Biochemist: The target is the AfaD family invasin from Aeromonas, and the binder is a nanobody.
Target sequence: MAQLESPRVQDGHLLGRGRVMCGADHARFRVWMAPEYLAPDQQSYILTLVESQQARLQIRLQGHGWQKALPSESGIVRSGSESSAVFDIVAHGEQQILPGIYRLRVSGTCL
Starting binder sequence: EVQLVESGGGVVQPGGSLRLSCVASRIIEIIVTMAWYRQTPGNQRDWLATISIVGDATYADSVKGRFTVSRDNAKNTVYLQMNSLRPEDTALYYCRDYFGRYWGQGTLVTVSS

Co-folded model of the target and the binder:
Amino acid sequence: MAQLESPRVQDGHLLGRGRVMCGADHARFRVWMAPEYLAPDQQSYILTLVESQQARLQIRLQGHGWQKALPSESGIVRSGSESSAVFDIVAHGEQQILPGIYRLRVSGTCL
Amino acid sequence: EVQLVESGGGVVQPGGSLRLSCVASRIIEIIVTMAWYRQTPGNQRDWLATISIVGDATYADSVKGRFTVSRDNAKNTVYLQMNSLRPEDTALYYCRDYFGRYWGQGTLVTVSS
């Protein structure tokens, strides 16, 4: 009953996967979320429950081949010229998650 | 508003198997706890199974041992594997956020000889 209502996730637990698409020539991908979602550590993001502003879920973006963007930028970058690249959405730190839906708005670009 | 799409329903003979899928739409959505339900005409929807973001699952007694719920967070998809199907399993099947209130179109499963 309690575990079903508020599951506990460990740091790095895979929560979902996204994809950025590119239609033009490029050498890199960058994905990020808007600065208002950044956690104080500048390395992760805080999501809120769709139906409630008080429930929070801290996540980070990562994945094989992705690296942290420059300090003047937020998000992650990955070298490559493929038409698309996948990235992982993982729990940032151990936390208990209130049930419901947490929605991400991820921006992406090709450089 | 969350749009979940059920699929995989069809017509099978008694004793057969089907695998249903439940996928979130285009927006990246992290749905912490997903559940499967079914409904026959004139009746309320019956809860069948629930699965959390970490894979913990619970089942209604009526399907325990025959149905298995699983999820693949990389694909934002939840599955219901249905084995040893019986005519009384004929119903519209729905997935939903367990604590939510919005229903999709469902996917029809018909078990008949």
Every structure and every effect on binding discussed here comes from a computer model's predictions, not from a laboratory measurement.

Biochemist: Take the binder's Ile53 in CDR2 first. Would you expect I53F to destabilise the binder–target complex?

Structural biologist: Yes, the complex is likely destabilised, and by a wide margin, so the starting design remains the incumbent. Ile53 lies against the target's Pro7 and Leu15, and its backbone hydrogen-bonds to His13. With Phe53 the model finds no placement it trusts. Phenylalanine is hydrophobic too, so my inference is that its bulk doesn't fit here.

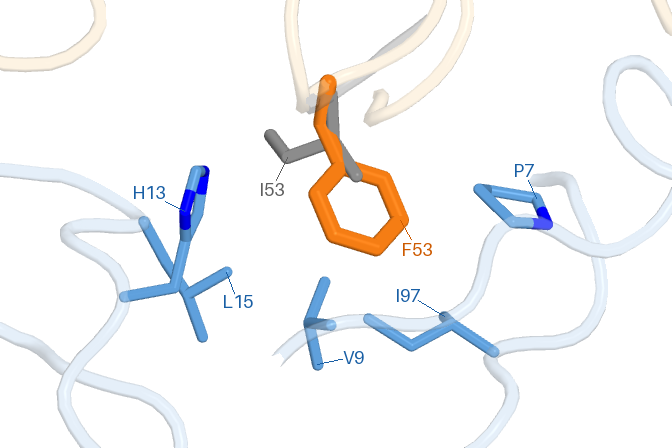
Close-up of I53F laid onto the earlier design's pose, with the old side chain in gray, the new one in orange and target residues, including Pro7, His13 and Leu15, in blue. Each close-up shows one of several predicted models, with close polar atoms joined by dashes; the text goes by what most predictions agree on, which may be fewer bonds.

Biochemist: Now the binder's Ile28, in CDR1. Does I28F reduce the binder's affinity for the target?

Structural biologist: No, predicted affinity seems to increase, and the Phe28 design becomes the incumbent. Ile28 touches the target's Ile89 and Leu104 and pairs with Leu104 backbone to backbone. Phe28 keeps all of that. The contacts don't explain the gain; they show only that this spot accepts a larger hydrophobic group.

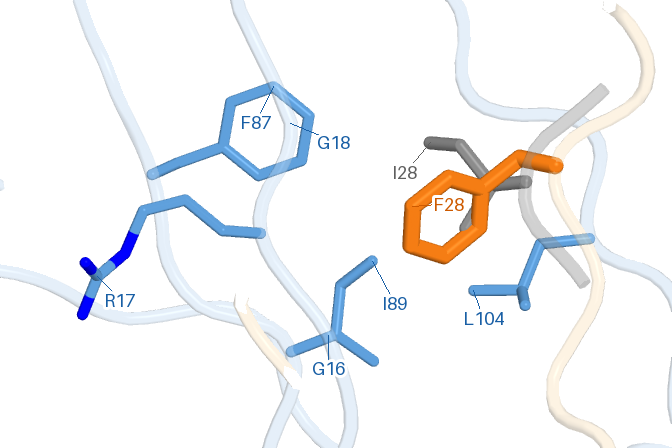
Close-up of I28F, with the target's Ile89 and Leu104 among the residues drawn.

Biochemist: Val32 is also in CDR1. Is V32Q a neutral change as far as binding goes?

Structural biologist: No, it's predicted to be detrimental, severely so, and the incumbent stands. Val32 sits among the target's Pro7, Ile97, Pro99 and Tyr102, with a backbone-to-backbone hydrogen bond to Gly100. Once Gln32 is in place, no reliable pose emerges. A polar side chain probably pays a price for being buried in such hydrophobic company.

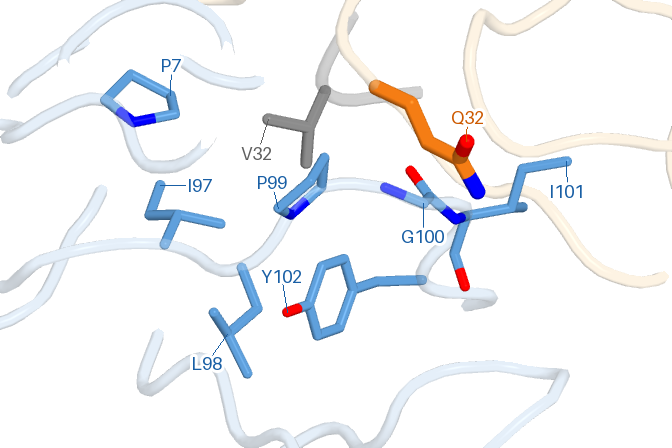
Close-up of V32Q laid onto the earlier design's pose, with the target's Pro7, Ile97, Pro99 and Tyr102 among the residues drawn.

Biochemist: In CDR2, the binder's Val54 could be trimmed. Would you expect V54A to destabilise the complex?

Structural biologist: No, the complex is likely stabilised, and Ala54 joins Phe28 in the new incumbent. Val54 rests on the target's Val9 and His13, whereas Ala54 makes only slight contact with Pro7, Arg8, Val9 and His13. Fewer contacts would not suggest a gain, so the reason stays open. Evidently the model doesn't need valine's extra bulk here.

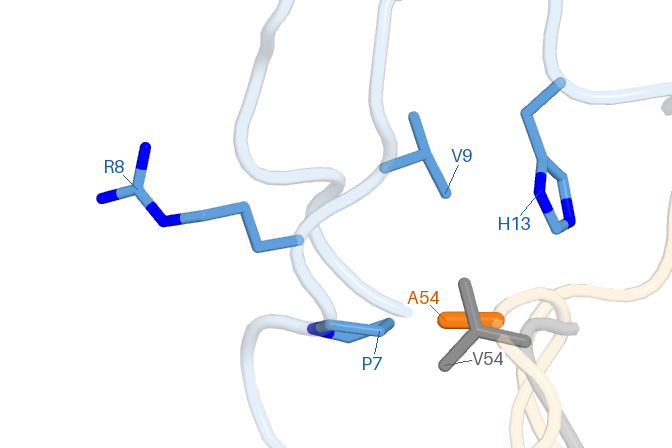
Close-up of V54A, with the target's Pro7, Arg8, Val9 and His13 drawn.

Biochemist: Next to it is Ser52, a small polar residue touching the target's Pro7. Does S52Y reduce affinity?

Structural biologist: Yes, predicted affinity seems to decrease sharply, so Ser52 stays. Tyr52 still touches Pro7, and the binder's Ile30 gains Leu57, but the binder's Thr58 lets go of the target's Leu4. That one lost contact hardly accounts for so large a drop. Tyrosine's size may be the problem.

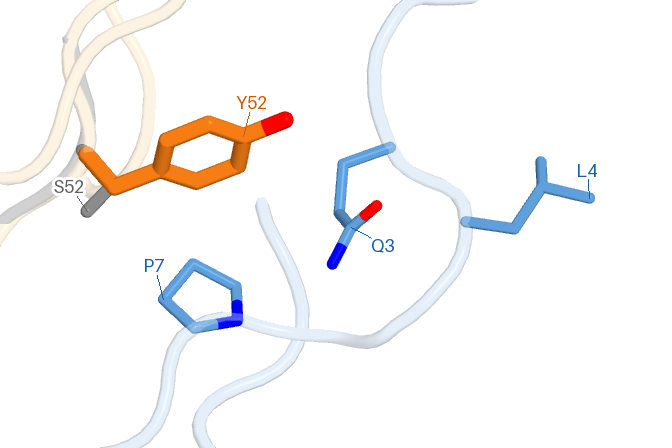
Close-up of S52Y, with the target's Gln3, Leu4 and Pro7 drawn.

Biochemist: Back to position 28, where the incumbent carries phenylalanine. Is F28T neutral for binding?

Structural biologist: Yes, neutral by the prediction, so Phe28 is kept. Phe28 lies against the target's Leu104 and Val106. Thr28 gives up that packing but keeps the backbone pairing with Leu104. Meanwhile the binder's Ile27 picks up Gly16, Ile89 and Leu104, which may offset the loss.

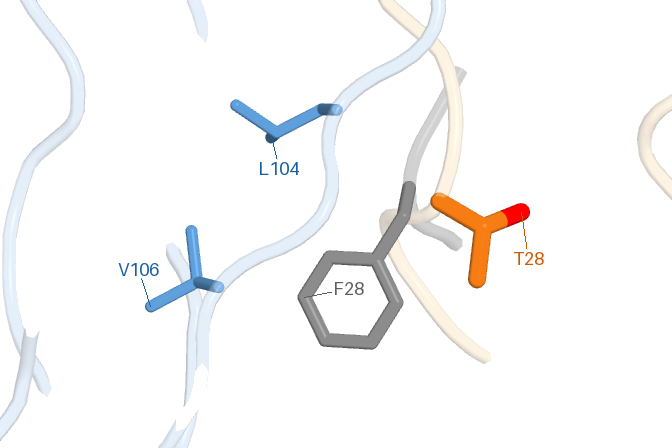
Close-up of F28T, with the target's Leu104 and Val106 drawn.

Biochemist: In CDR3, the binder's Asp97 only grazes the target's Gly100 and Ile101. Would you expect D97H to destabilise the complex?

Structural biologist: Yes, the complex is likely destabilised, by a large amount, and Asp97 remains. His97 leaves the model without a dependable pose. Such light contacts don't explain why the loss is so great. The change does remove a negative charge, but nothing in the contacts shows that charge at work.

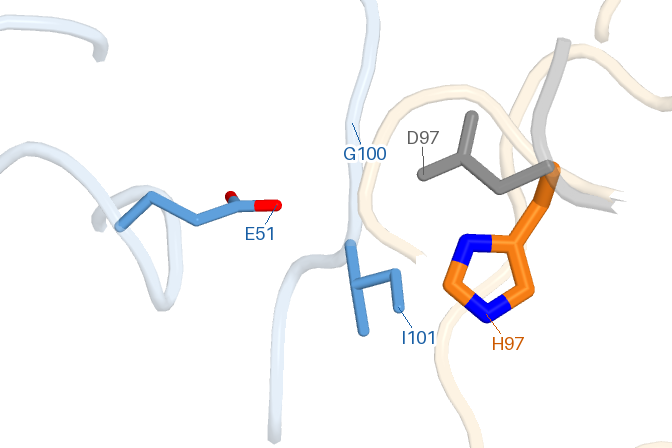
Close-up of D97H laid onto the earlier design's pose, with the target's Glu51, Gly100 and Ile101 drawn.

Biochemist: Leucine has the same number of atoms as isoleucine. Does I53L reduce the binder's affinity?

Structural biologist: Yes, predicted affinity seems to decrease, plainly though not drastically, and the incumbent is unchanged. Leu53 keeps its backbone hydrogen bond to the target's His13 and its contact with Leu15, but loses Pro7. The two side chains differ only in shape, so isoleucine's probably suits this site better.

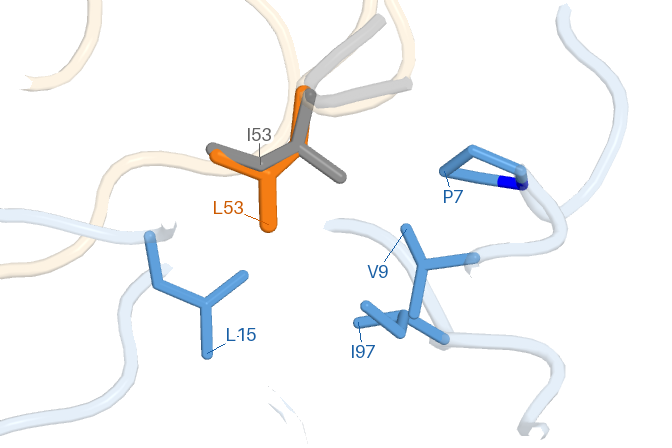
Close-up of I53L, with the target's Pro7, Val9, Leu15 and Ile97 drawn.

Biochemist: What about a charge at the binder's Ile30, in CDR1? Is I30D a neutral change?

Structural biologist: No, it's predicted to be strongly detrimental, and Ile30 stays. Ile30 nestles against the target's Leu15 and Leu104 while its backbone pairs with that of Tyr102. No credible pose survives with Asp30. A charged group is likely costly to bury against those leucines.

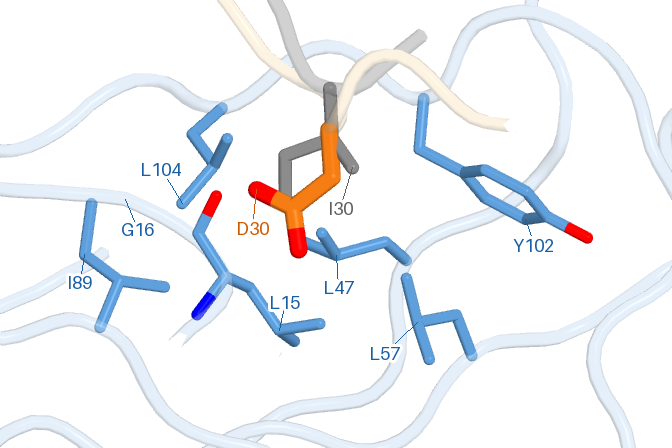
Close-up of I30D laid onto the earlier design's pose, with the target's Leu15, Leu57, Tyr102 and Leu104 among the residues drawn.

Biochemist: A milder version, then: I30V keeps the residue hydrophobic and only shortens it. Would that destabilise the complex?

Structural biologist: Yes, the complex is likely destabilised, again by a wide margin, and the incumbent holds. Val30 also fails to give a settled pose against Leu15, Leu104 and Tyr102. Valine is one carbon smaller, so it may fill the site less well, though the size of the drop is surprising for so modest a change.

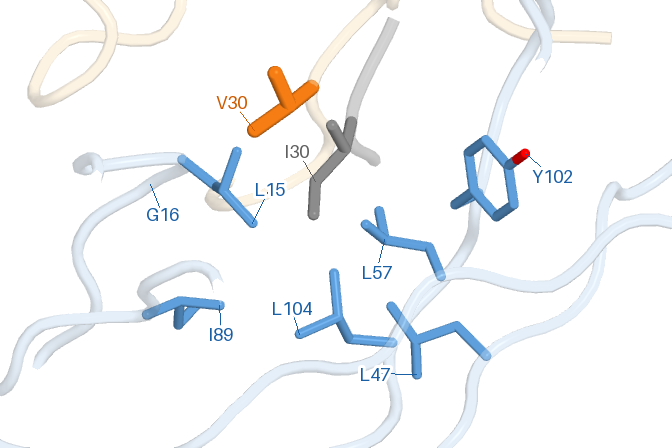
Close-up of I30V laid onto the earlier design's pose, with the target's Leu15, Leu57, Tyr102 and Leu104 among the residues drawn.

Biochemist: Consider two changes together, I53L in CDR2 and D97Y in CDR3. Does the pair reduce affinity?

Structural biologist: Yes, predicted affinity seems to fall heavily, and neither change is adopted. Ile53 has its contacts with the target's Pro7, His13 and Leu15, and Asp97 its faint touch on Gly100 and Ile101; with both replaced, the pose is no longer reliable. I53L alone is predicted to cost less than this, so D97Y may add to the damage, but it isn't tested by itself.

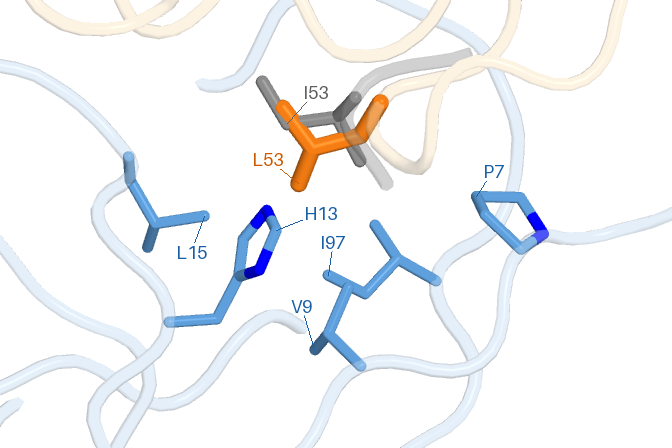
Close-up of the I53L change, with the target's Pro7, His13 and Leu15 among the residues drawn.

Biochemist: The binder's Glu29 faces the target's Arg103. Is E29L neutral?

Structural biologist: No, it's predicted to be very detrimental, and Glu29 is retained. Glu29 forms a salt bridge with Arg103 and also touches Ile101. Leu29 has no charge to offer and merely brushes Tyr102 and Leu104. Losing the attraction to Arg103 is a likely part of the cost.

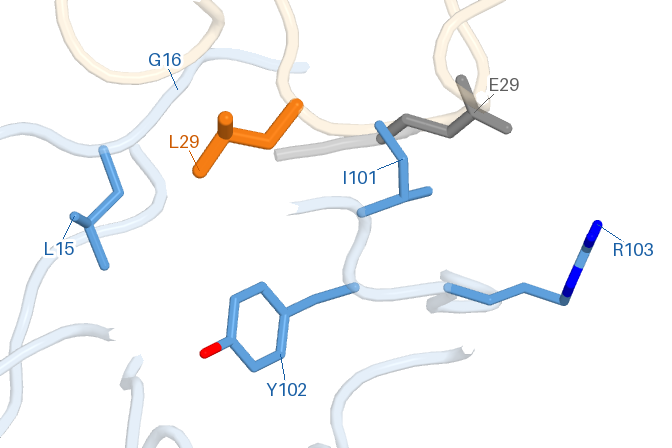
Close-up of E29L, with the target's Ile101, Tyr102 and Arg103 among the residues drawn.

Biochemist: Another pair, both in CDR1: F28T with T33F. Thr33 hydrogen-bonds through its side chain to the backbone of the target's Leu4. Would you expect the pair to destabilise the complex?

Structural biologist: No, the complex is likely stabilised, and the incumbent now carries Thr28, Phe33 and Ala54. Phe33 gives up the hydrogen bond but lies against the target's Leu4, Pro7 and Pro99. Thr28 keeps only its backbone pairing with Leu104. The binder's Asn76 gains a hydrogen bond to the backbone of Arg17, while Glu29 loses its salt bridge with Arg103. Since F28T alone is predicted neutral, T33F probably brings most of the gain, though it isn't tested alone.

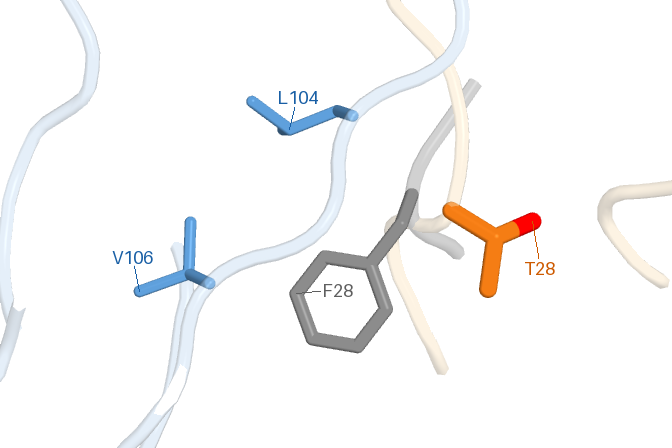
Close-up of the F28T change, with the target's Leu104 and Val106 drawn.

Biochemist: Now E29D together with S52K: a shorter acid in CDR1 and a positive charge in CDR2. Do they reduce affinity?

Structural biologist: Yes, predicted affinity seems to decrease greatly, so both originals stay. Glu29 touches only Ile101 in this incumbent; Asp29 keeps that and restores a salt bridge with Arg103. Ser52 touches Pro7; Lys52 does too, and adds Gln3 and side-chain hydrogen bonds to the backbone of Gln3 and Glu5. Despite these gains the design fails. The binder's Arg26 comes near Arg103, where like charges would repel, but the blame can't be divided between the changes.

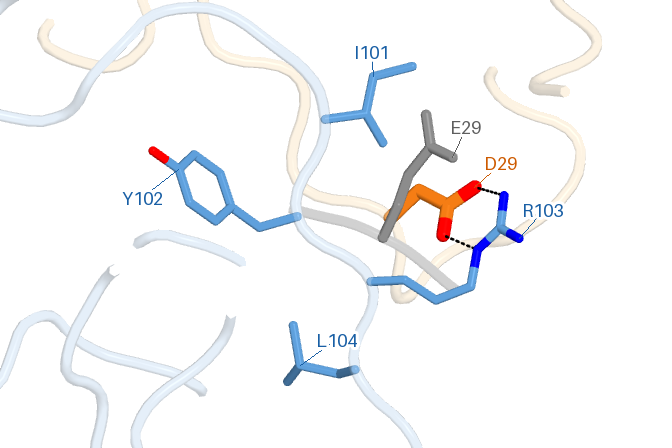
Close-up of the E29D change, with the target's Ile101, Tyr102, Arg103 and Leu104 drawn.

Biochemist: The binder has its own Gly100, in CDR3, barely meeting the target's Ile101. Is G100L neutral?

Structural biologist: No, it's predicted to be highly detrimental, and the glycine stays. Leu100 finds no lasting partner on the target. Elsewhere the binder's Ile31 gains Ile101, and Val32 gains Pro99 and a backbone pairing with the target's Gly100. The contacts therefore don't explain the loss; the added bulk may be unwelcome in this loop.

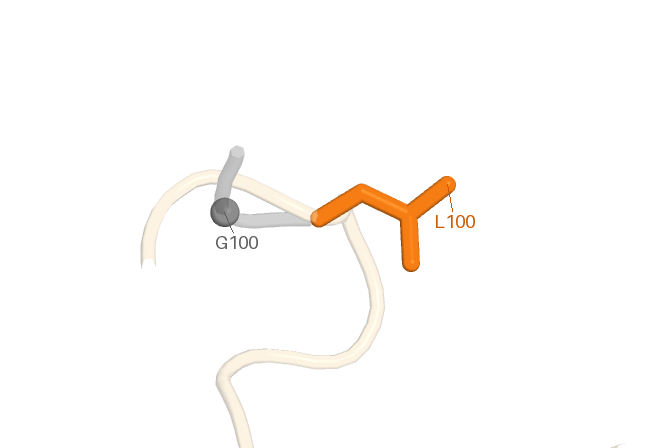
Close-up of G100L with the old binder laid onto the new pose; no target residue is near enough to be drawn.

Biochemist: Val32 could grow by one carbon and stay hydrophobic. Would V32I destabilise the complex?

Structural biologist: No, complex stability likely stays about the same, and Val32 is kept. Both residues touch the target's Pro7, Ile97 and Tyr102. With Ile32, the binder's Ile30 also reaches Leu15 and Ile53 reaches Pro7, yet no predicted benefit follows. Both side chains are hydrophobic and branched, which seems to suit this site.

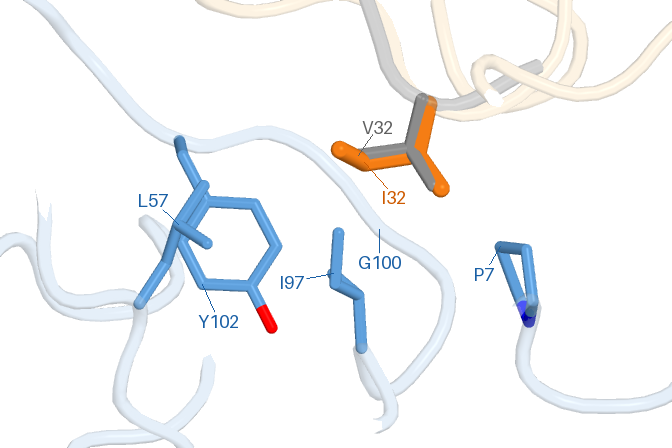
Close-up of V32I, with the target's Pro7, Ile97 and Tyr102 among the residues drawn.

Biochemist: Reverse the charge at position 29, then. Does E29R reduce affinity?

Structural biologist: Yes, predicted affinity seems to drop steeply, and Glu29 remains. Its contact with the target's Ile101 disappears, Arg29 finds no stable partner and the whole pose shifts. Repulsion between Arg29 and the target's Arg103 is a plausible cause.

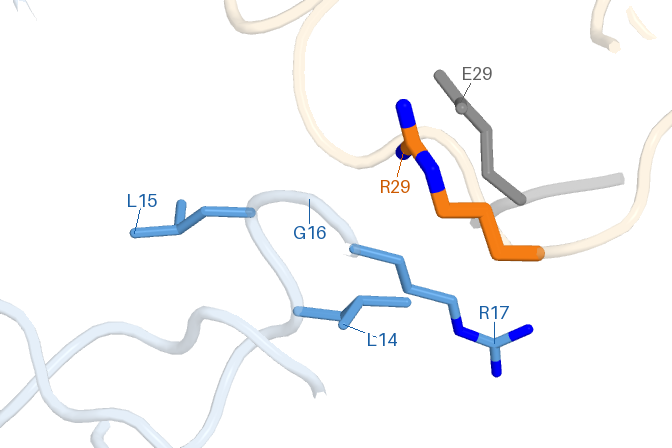
Close-up of E29R with the old binder laid onto the new pose, with the target's Leu14, Leu15, Gly16 and Arg17 drawn.

Biochemist: Pair I27F in CDR1 with I53L in CDR2. Is that neutral?

Structural biologist: No, it's predicted to be detrimental, clearly but not extremely, and the incumbent stays. Ile27 touches the target's Leu104; Phe27 adds Gly16 and Ile89. Leu53 matches Ile53's present contacts, the backbone hydrogen bond to His13 and packing against Leu15. The contacts show no loss, but I53L alone is predicted to hurt in an earlier incumbent, so it may be responsible here. I27F isn't isolated.

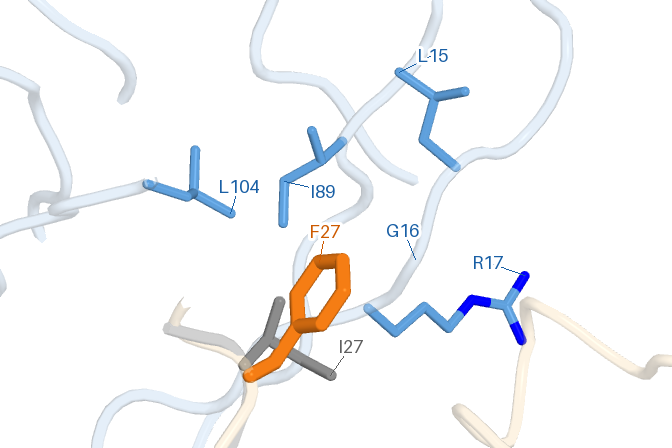
Close-up of the I27F change, with the target's Gly16, Ile89 and Leu104 among the residues drawn.

Biochemist: And I27L by itself: would you expect it to destabilise the complex?

Structural biologist: No, complex stability likely stays about the same, so Ile27 is kept. Leu27 holds on to the target's Leu104 and adds Gly16. The two side chains are equally hydrophobic and similar in size, which fits a neutral result.

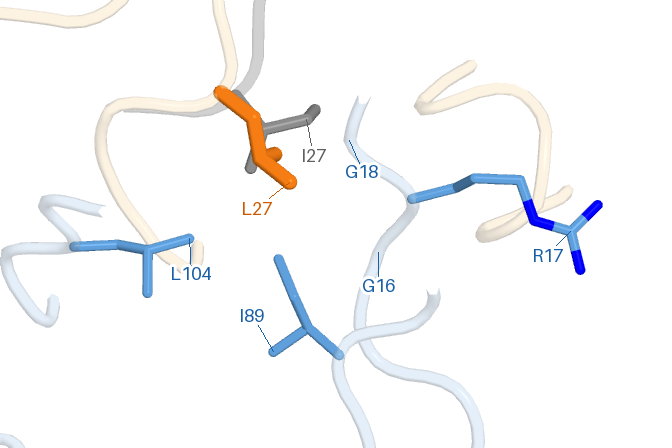
Close-up of I27L, with the target's Gly16, Ile89 and Leu104 among the residues drawn.

Biochemist: Which design stands as the overall best?

Structural biologist: The one with I28T, T33F and V54A relative to the start. It is predicted to bind far better than the starting design, with a confidently modelled interface.
Final binder sequence: EVQLVESGGGVVQPGGSLRLSCVASRITEIIVFMAWYRQTPGNQRDWLATISIAGDATYADSVKGRFTVSRDNAKNTVYLQMNSLRPEDTALYYCRDYFGRYWGQGTLVTVSS

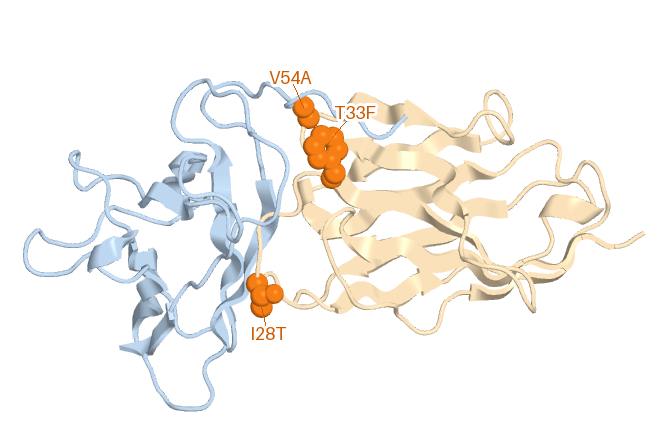
The whole final complex, with the target in pale blue, the binder in pale orange and the side chains that differ from the start as orange spheres.

Biochemist: So what does this target want from a binder?

Structural biologist: The predictions favor a hydrophobic CDR1 core. Position 30 wants isoleucine, since even valine fails. Position 32 takes valine or isoleucine but not glutamine, and position 27 takes isoleucine or leucine. Phenylalanine at 33 looks valuable against the target's Leu4, Pro7 and Pro99, though it is tested only alongside F28T. Position 28 is forgiving: its backbone pairing with Leu104 persists whichever side chain is there.

Biochemist: And outside that core?

Structural biologist: Keep glutamate at 29, near the target's Arg103; leucine and arginine both fare badly, and aspartate fails in company with S52K. In CDR2, isoleucine at 53 is favored over leucine and phenylalanine, and alanine at 54 over valine. Serine at 52 is the safe choice: tyrosine fails alone, lysine alongside E29D. In CDR3, keep Asp97 and Gly100, even though their contacts don't show why they matter. Above all, avoid polar or charged groups facing the target's hydrophobic patches, positive charge near Arg103, and the assumption that more contacts mean better predicted binding.